Client: The target is a bacterial anti-sigma factor antagonist, with this sequence: MTKANLVIQSIREVTVVNFEDSSILDTLQIQTIGDALYDLVDNRNCRKLILDFSKVRFLSSSALGMLITLRKKAAAIKGELTICSMRDDLRKVFTISRLDKLFNFYKNEEEALNAFGVIGI

The starting minibinder is: NNESEEERERRERREFLREMLQFFESLKRFYERELAENGKGGDEEEEIREIIRDLKEFIAKIKRELRQ

Structure prediction before any mutation:
């Protein structure tokens, strides 16, 4: 299996995912990322996920679809998916499409961790 | 590779914008069809009209940038 360019950390019961690519536009890349993230939910029962977009500048519509699928999978196991550190121009894509209503956005990892009750790290 | 990272980012931004244009055009057509075929009435119809208006504005902005 091709390894996704992700850094995945566990902090208490929260899984923090950092995307290391600045552009998430390629179909194979997106499949690889999606498979890694779906595995966290489907096979590792990760219920509290933070996706850190601090390094990401560009997303394709396929990447949006992957995020929606991930959200559905997390919801199916009574989990929650959150997004942090997303730059304004990408945030606008969510707002215009009304996809922002499907996700919780935070300024940075600290705020997202606080929302999950992980304080003082 | 010592190629310009600025040139690479510009190319990738254009690819991103083309992807978003296709996505937003499809979404706009979906909502236009919903408005025309199903009739919502009241607040729901106004919400759909607002979404279409926002999509049109953003699509125009994307097209302007792609012409550069």
């Amino acid at each position: 299996m091709t390894k996704a360019n992700l850094v995945i950390q566990s902090i208490r019961e929260v899984t923090v995912v950092n995307f290391e690519d600045s552009s998430i536009l390629d179909t194979l890349q997106i499949q690889t990322i999606g498979d890694a993230l779906y595995d966290l939910v489907d096979n590792r029962n990760c219920r509290k996920l933070i996706l850190d977009f601090s390094k990401v500048r560009f997303l394709s519509s396929s990447a949006l679809g992957m995020l929606i699928t991930l959200r559905k999978k997390a919801a199916a196991i009574k989990g929650e998916l959150t997004i942090c550190s997303m730059r304004d121009d990408l945030r606008k894509v969510f707002t215009i499409s009304r996809l922002d209503k499907l996700f919780n956005f935070y300024k940075n990892e600290e705020e997202a961790l606080n929302a999950f009750g992980v304080i003082g790290i | 590779n010592n190629e310009s990272e600025e040139e690479r980012e510009r190319r990738e931004r254009r690819e991103f914008l083309r992807e978003m244009l296709q996505f937003f055009e499809s979404l706009k057509r979906f909502y236009e069809r919903e408005l025309a075929e199903n009739g919502k009435g009241g607040d729901e119809e106004e919400e759909i009209r607002e979404i279409i208006r926002d999509l049109k504005e953003f699509i125009a902005k994307i097209k302007r940038e792609l012409r550069q």

Consultant: All the structures and binding outcomes here are computed, and none is measured.

Client: In the binder's first helix, Phe23 rests against the target's Ser61, Leu64 and Ser97. What's the likely effect of Phe23Asn?

Consultant: Likely a large loss in binding. The variant cannot be placed reliably on the target. A small, polar amide probably cannot cover the surface that the ring does.

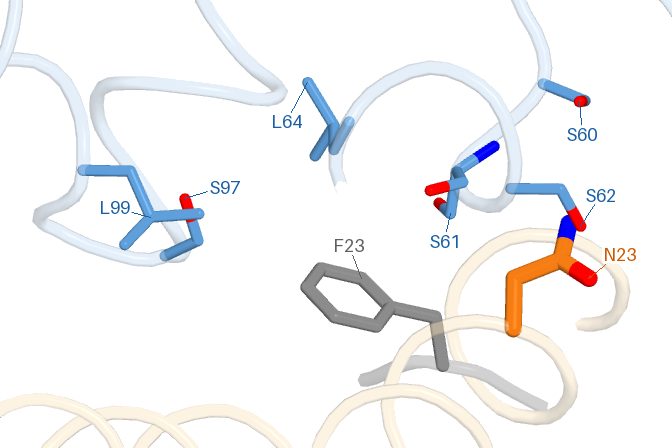
Binder Phe23Asn near target Ser61, Leu64 and Ser97, with the old side chain gray, the new one orange and the target's residues blue. These views use one predicted model apiece and draw its polar contacts as dashes; the description keeps to bonds found in a majority of the models.

Client: The next trial pairs Arg13Ile with Phe24Tyr. Binder Arg13 touches target Phe58 and forms a salt bridge with Asp89, while Phe24 meets target Val93, Ile96 and Ser97. Is this a worse binder than the parent, the best design so far?

Consultant: Yes, it is predicted to bind far worse, with no dependable placement. Losing the salt bridge or pushing a hydroxyl into a greasy patch could each be responsible.

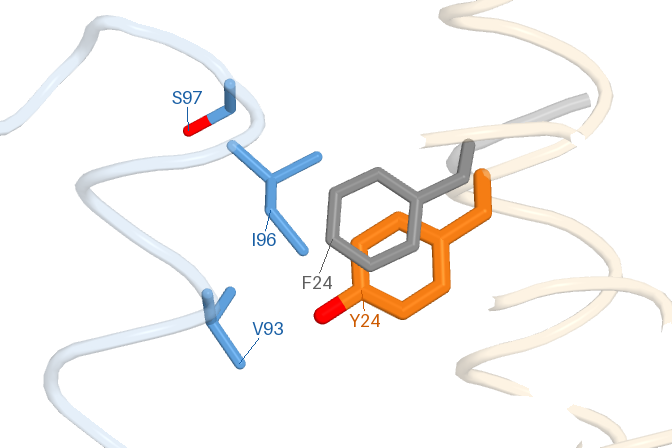
Phe24Tyr beside target Val93, Ile96 and Ser97.

Client: Back at the binder ring covering target Ser61, Leu64 and Ser97, does binding rise after Phe23His?

Consultant: No, predicted binding falls. Histidine still reaches Ser61 and Leu64, and hydrogen-bonds to Ser97. Together with the asparagine result, this suggests that nonpolar bulk matters more here than a polar bond.

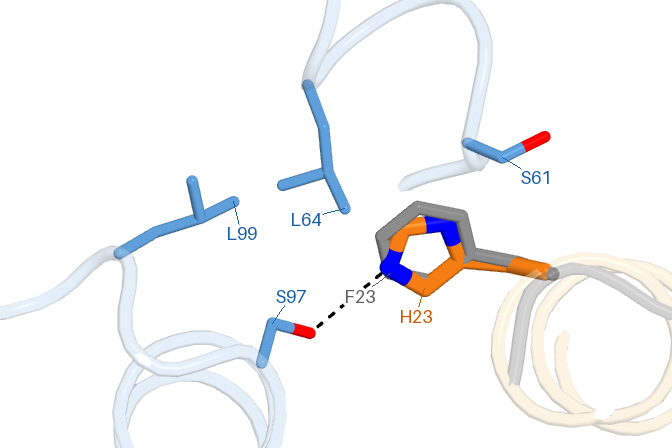
Phe23His among target Ser61, Leu64, Ser97 and Leu99.

Client: Binder Glu12 hydrogen-bonds to target Ser23 and touches Leu25 and Phe58. Binder Glu15 also lies against Leu25. Does Glu12Lys with Glu15Asp bind more tightly or more loosely than the parent?

Consultant: Much more loosely, by prediction. Lys12 keeps only Phe58, Asp15 hardly reaches Leu25, and binder Phe24 loses target Ser97. Uncovering this target loop may be the cost, though neither replacement can be blamed alone.

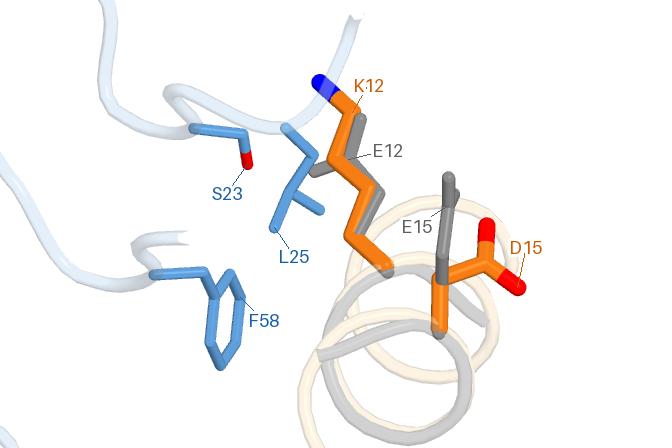
Glu12Lys and Glu15Asp near target Ser23, Leu25 and Phe58.

Client: Binder Glu9 forms a salt bridge with target Arg57. What's the likely effect of Glu9Gln together with Glu15Asp, which shortens the side chain on target Leu25?

Consultant: Likely a large loss in binding. Gln9 offers Arg57 only a neutral hydrogen bond, and Asp15 again just grazes Leu25. Both pairs containing Asp15 fare badly, which makes it suspect, but the missing charge could also matter.

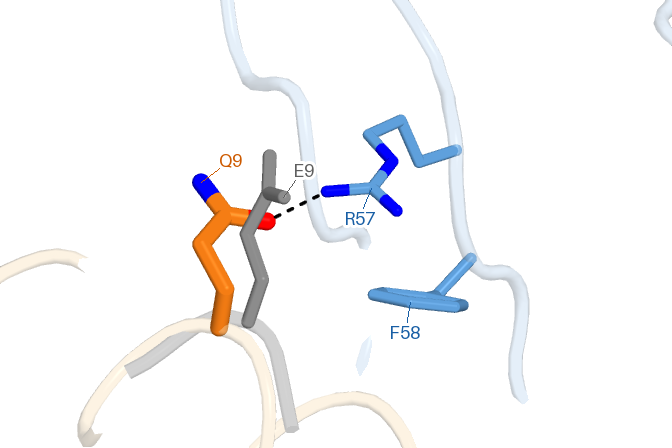
Glu9Gln beside target Arg57 and Phe58.

Client: Binder Phe16 sits among target Phe58, Leu59, Leu90 and Val93. Is binding worse after Phe16Ile?

Consultant: Yes, it is predicted to be far worse, and the binder's placement becomes uncertain. Isoleucine is hydrophobic too, but probably too short and branched to fill this pocket.

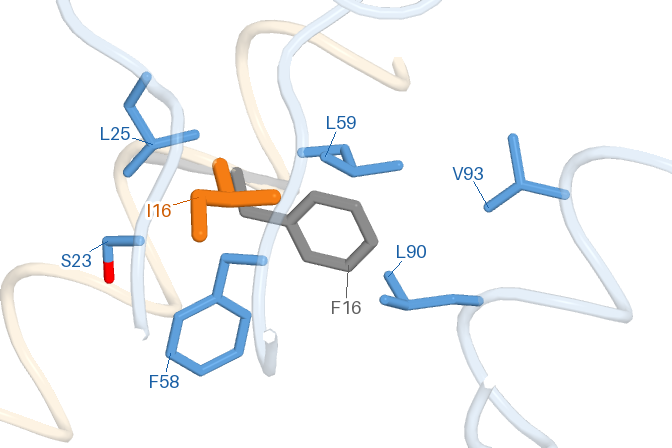
Phe16Ile laid onto the parent's pose, near target Phe58, Leu59, Leu90 and Val93.

Client: In the same pocket, does binding rise after Phe16Trp?

Consultant: Yes, it rises in the prediction, and this becomes the parent. Trp16 touches target Leu25, Phe58, Asp89 and Leu90, and hydrogen-bonds to the backbone of Leu59. The broader ring and its NH donor plausibly outweigh losing Val93, along with the contact between binder Phe24 and target Ser97.

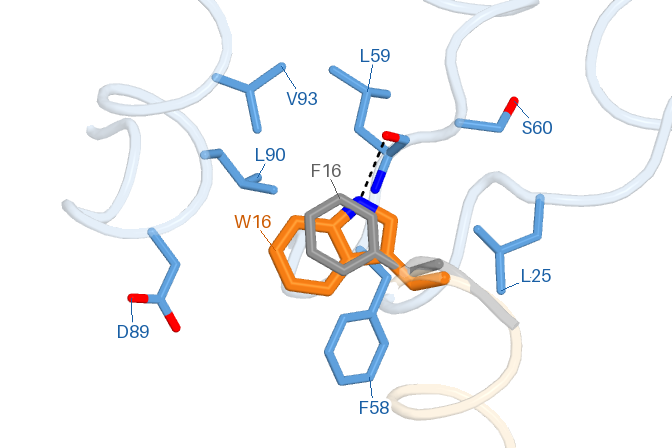
Phe16Trp among target Leu25, Phe58, Leu59, Asp89 and Leu90.

Client: In the binder's second helix, Glu47 only brushes target Lys101. Does Glu47Asp bind more tightly or more loosely?

Consultant: Neither; it is expected to bind about as well, so the parent stays. Asp47 has no lasting contact with the target, and there was probably little to lose.

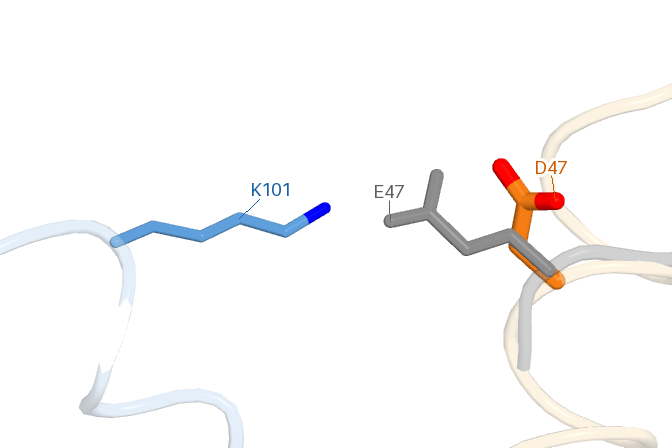
Glu47Asp near target Lys101.

Client: Binder Glu19 lies against target Ser60, and Leu55, in the second helix, against target Ile96. What's the likely effect of Glu19Asp with Leu55Ser?

Consultant: Likely a gain in binding, and both replacements carry into the new parent. Asp19 keeps Ser60 and hydrogen-bonds to both the backbone and side chain of target Ser61. Ser55 scarcely reaches Ile96, while binder Phe24 regains target Ser97. The shorter acid seems well placed for those bonds, but neither replacement is tried alone, so the credit cannot be assigned.

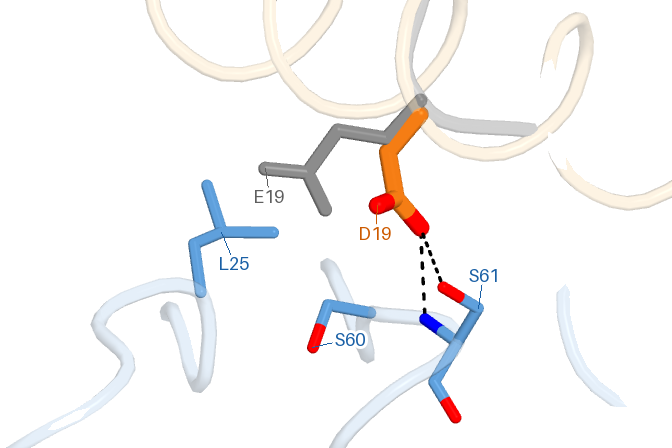
Glu19Asp near target Leu25, Ser60 and Ser61.

Client: Binder Glu50 makes only glancing contact with target Arg98. Is binding worse after Glu50Asp?

Consultant: No, it is predicted to be about the same. Asp50 keeps the charge and stays just as marginal, so length seems unimportant here. The parent is unchanged.

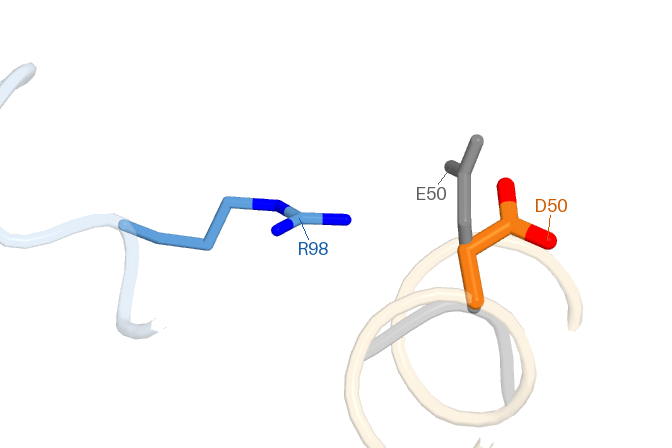
Glu50Asp near target Arg98.

Client: Binder Ala60, in the second helix, has no persistent target contact. Does binding rise after Ala60Gly?

Consultant: No, predicted binding stays flat, and the parent keeps alanine. Gly60 is also clear of the target. Glycine tends to loosen helices, but no cost shows here.

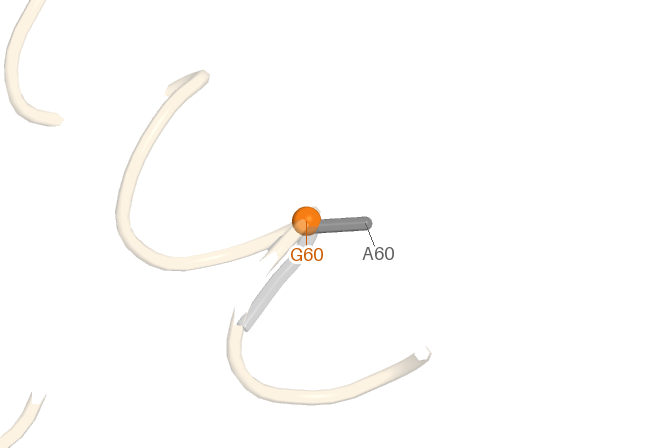
Ala60Gly, with no target residue close enough to be drawn.

Client: Binder Asp54 forms a salt bridge with target Arg98. Does Asp54Glu bind more tightly or more loosely?

Consultant: Neither; modelled binding is about level, and the replacement is not kept. Glu54 holds the bridge and touches target Ile96, while binder Glu47 also pairs with Arg98. Either acid apparently serves this flexible arginine, and the added contacts bring no evident benefit.

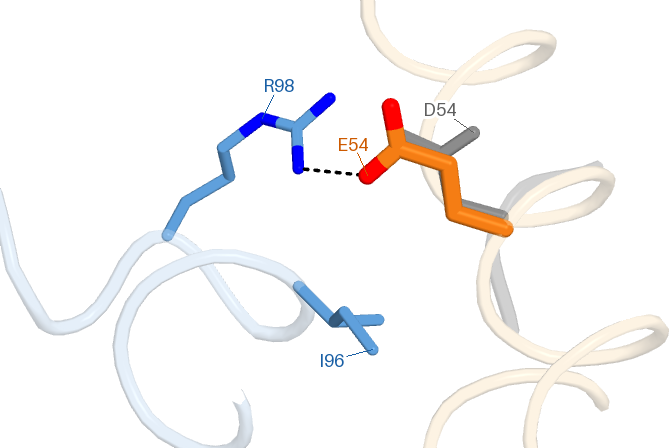
Asp54Glu beside target Ile96 and Arg98.

Client: The binder's own Phe58 leans on target Val93 and Ile96. What's the likely effect of Phe58Tyr combined with Asp54Glu, at the bridge to target Arg98?

Consultant: Likely no real change, so the parent stands. Glu54 preserves the bridge, and Tyr58 touches target Lys92 and Ile96 but loses Val93. Binder Glu47 pairs with target Arg98 and Lys101. Both replacements retain the basic chemistry, which may explain the tolerance.

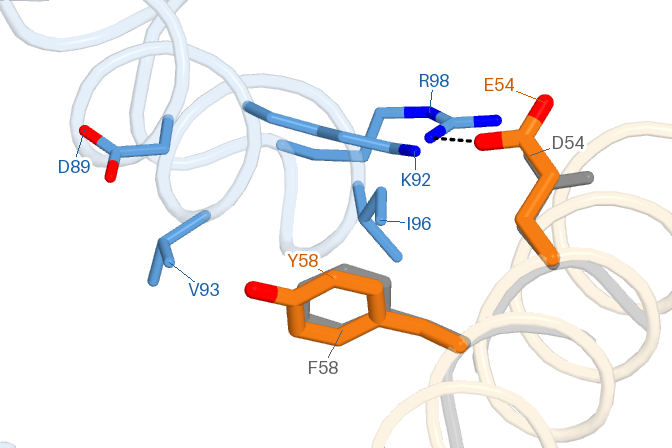
Phe58Tyr and Asp54Glu near target Lys92, Val93, Ile96 and Arg98.

Client: In the parent, Glu12 hydrogen-bonds to target Ser23 and touches target Phe58, and Phe24 covers target Val93, Ile96 and Ser97. Is binding worse after Glu12Gln with Phe24Leu?

Consultant: Yes, it is predicted to be worse. Gln12 keeps the same contacts, whereas Leu24 holds only Ile96. Elsewhere, binder Asp19 bonds to target Ser60, Phe23 reaches Val93, Glu47 pairs with Lys101, and binder Lys61 is no longer near the like-charged target Lys92, yet these do not compensate. The lost ring is the likelier cause, though the lost charge at position 12 may contribute.

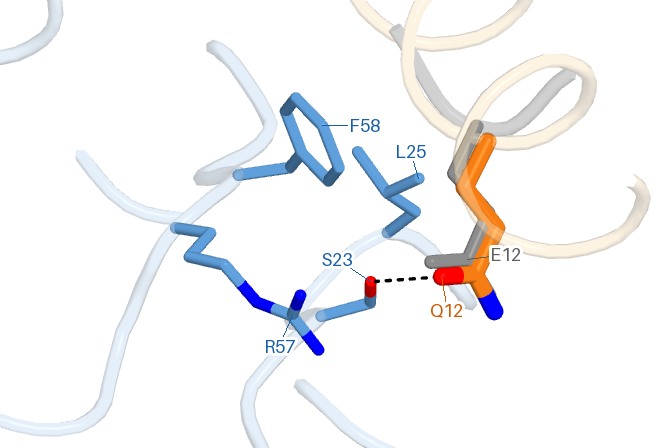
Glu12Gln near target Ser23, Leu25, Arg57 and Phe58.

Client: Binder Glu5, early in the first helix, has no regular target partner. Does binding rise after Glu5Arg with Phe58Tyr, at the ring on target Val93 and Ile96?

Consultant: No, it stays flat in the prediction, and neither is kept. Arg5 finds no partner either, so its reversed charge probably goes unfelt. Tyr58 retains only Ile96, and binder Glu47 pairs with target Lys101.

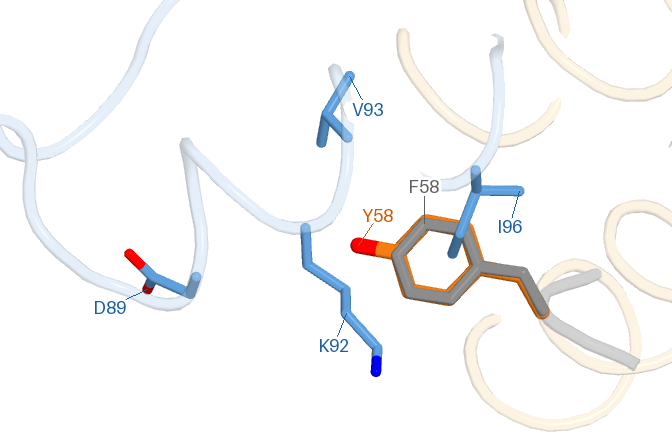
Phe58Tyr near target Asp89, Lys92, Val93 and Ile96.

Client: Does Phe58Tyr alone, over target Val93 and Ile96, bind more tightly or more loosely than the parent?

Consultant: Neither; it is expected to bind about as well. Tyr58 touches target Lys92, Val93 and Ile96, and binder Glu47 again pairs with Lys101. Ile96 is common to every tyrosine variant here, so either ring seems able to cover it.

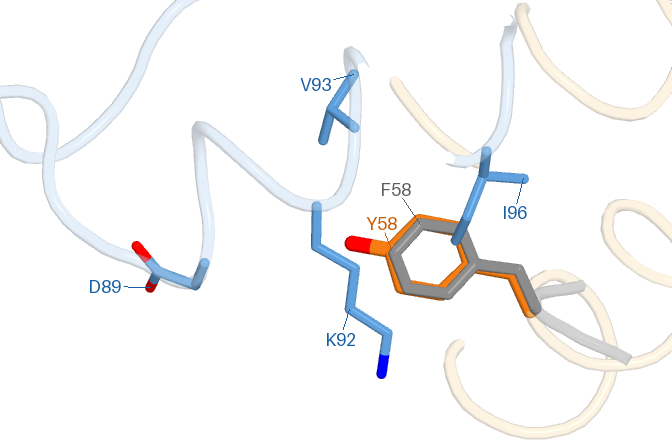
Phe58Tyr alone, beside target Asp89, Lys92, Val93 and Ile96.

Client: Which design is best overall?

Consultant: The one carrying Phe16Trp, Glu19Asp and Leu55Ser. It is predicted to bind far better than the start, and its interface is modelled with confidence. Its sequence is: NNESEEERERRERREWLRDMLQFFESLKRFYERELAENGKGGDEEEEIREIIRDSKEFIAKIKRELRQ

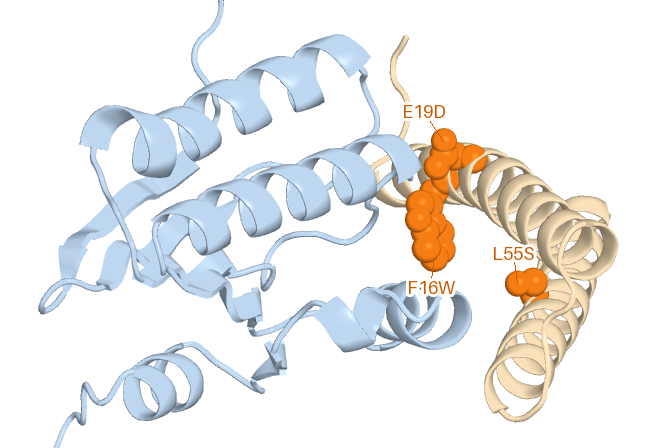
The whole final complex, with the target pale blue, the binder pale orange and side chains that differ from the start as orange spheres.

Client: What does this target want from a binder?

Consultant: The predictions favor an aromatic core on the binder's first helix. Position 16 does best with tryptophan, filling the pocket by target Phe58 and Leu90 and bonding to the Leu59 backbone. Phenylalanine suits position 23, against target Leu64, and probably position 24, against Val93 and Ile96, with binder Met20 alongside.

Around that core, they favor keeping binder Glu9 at target Arg57, Arg13 at Asp89, Glu12 at Ser23 and Glu15 at Leu25, and placing Asp19 at Ser61, although all this evidence comes from paired replacements. The second helix is more forgiving, accepting either acid at 54 for target Arg98 and either phenylalanine or tyrosine at 58 for Ile96.

They argue against isoleucine at 16 and smaller, polar side chains at 23. Less certainly, they also argue against replacing Phe24, shortening Glu15 or removing the charges that face the target on the first helix.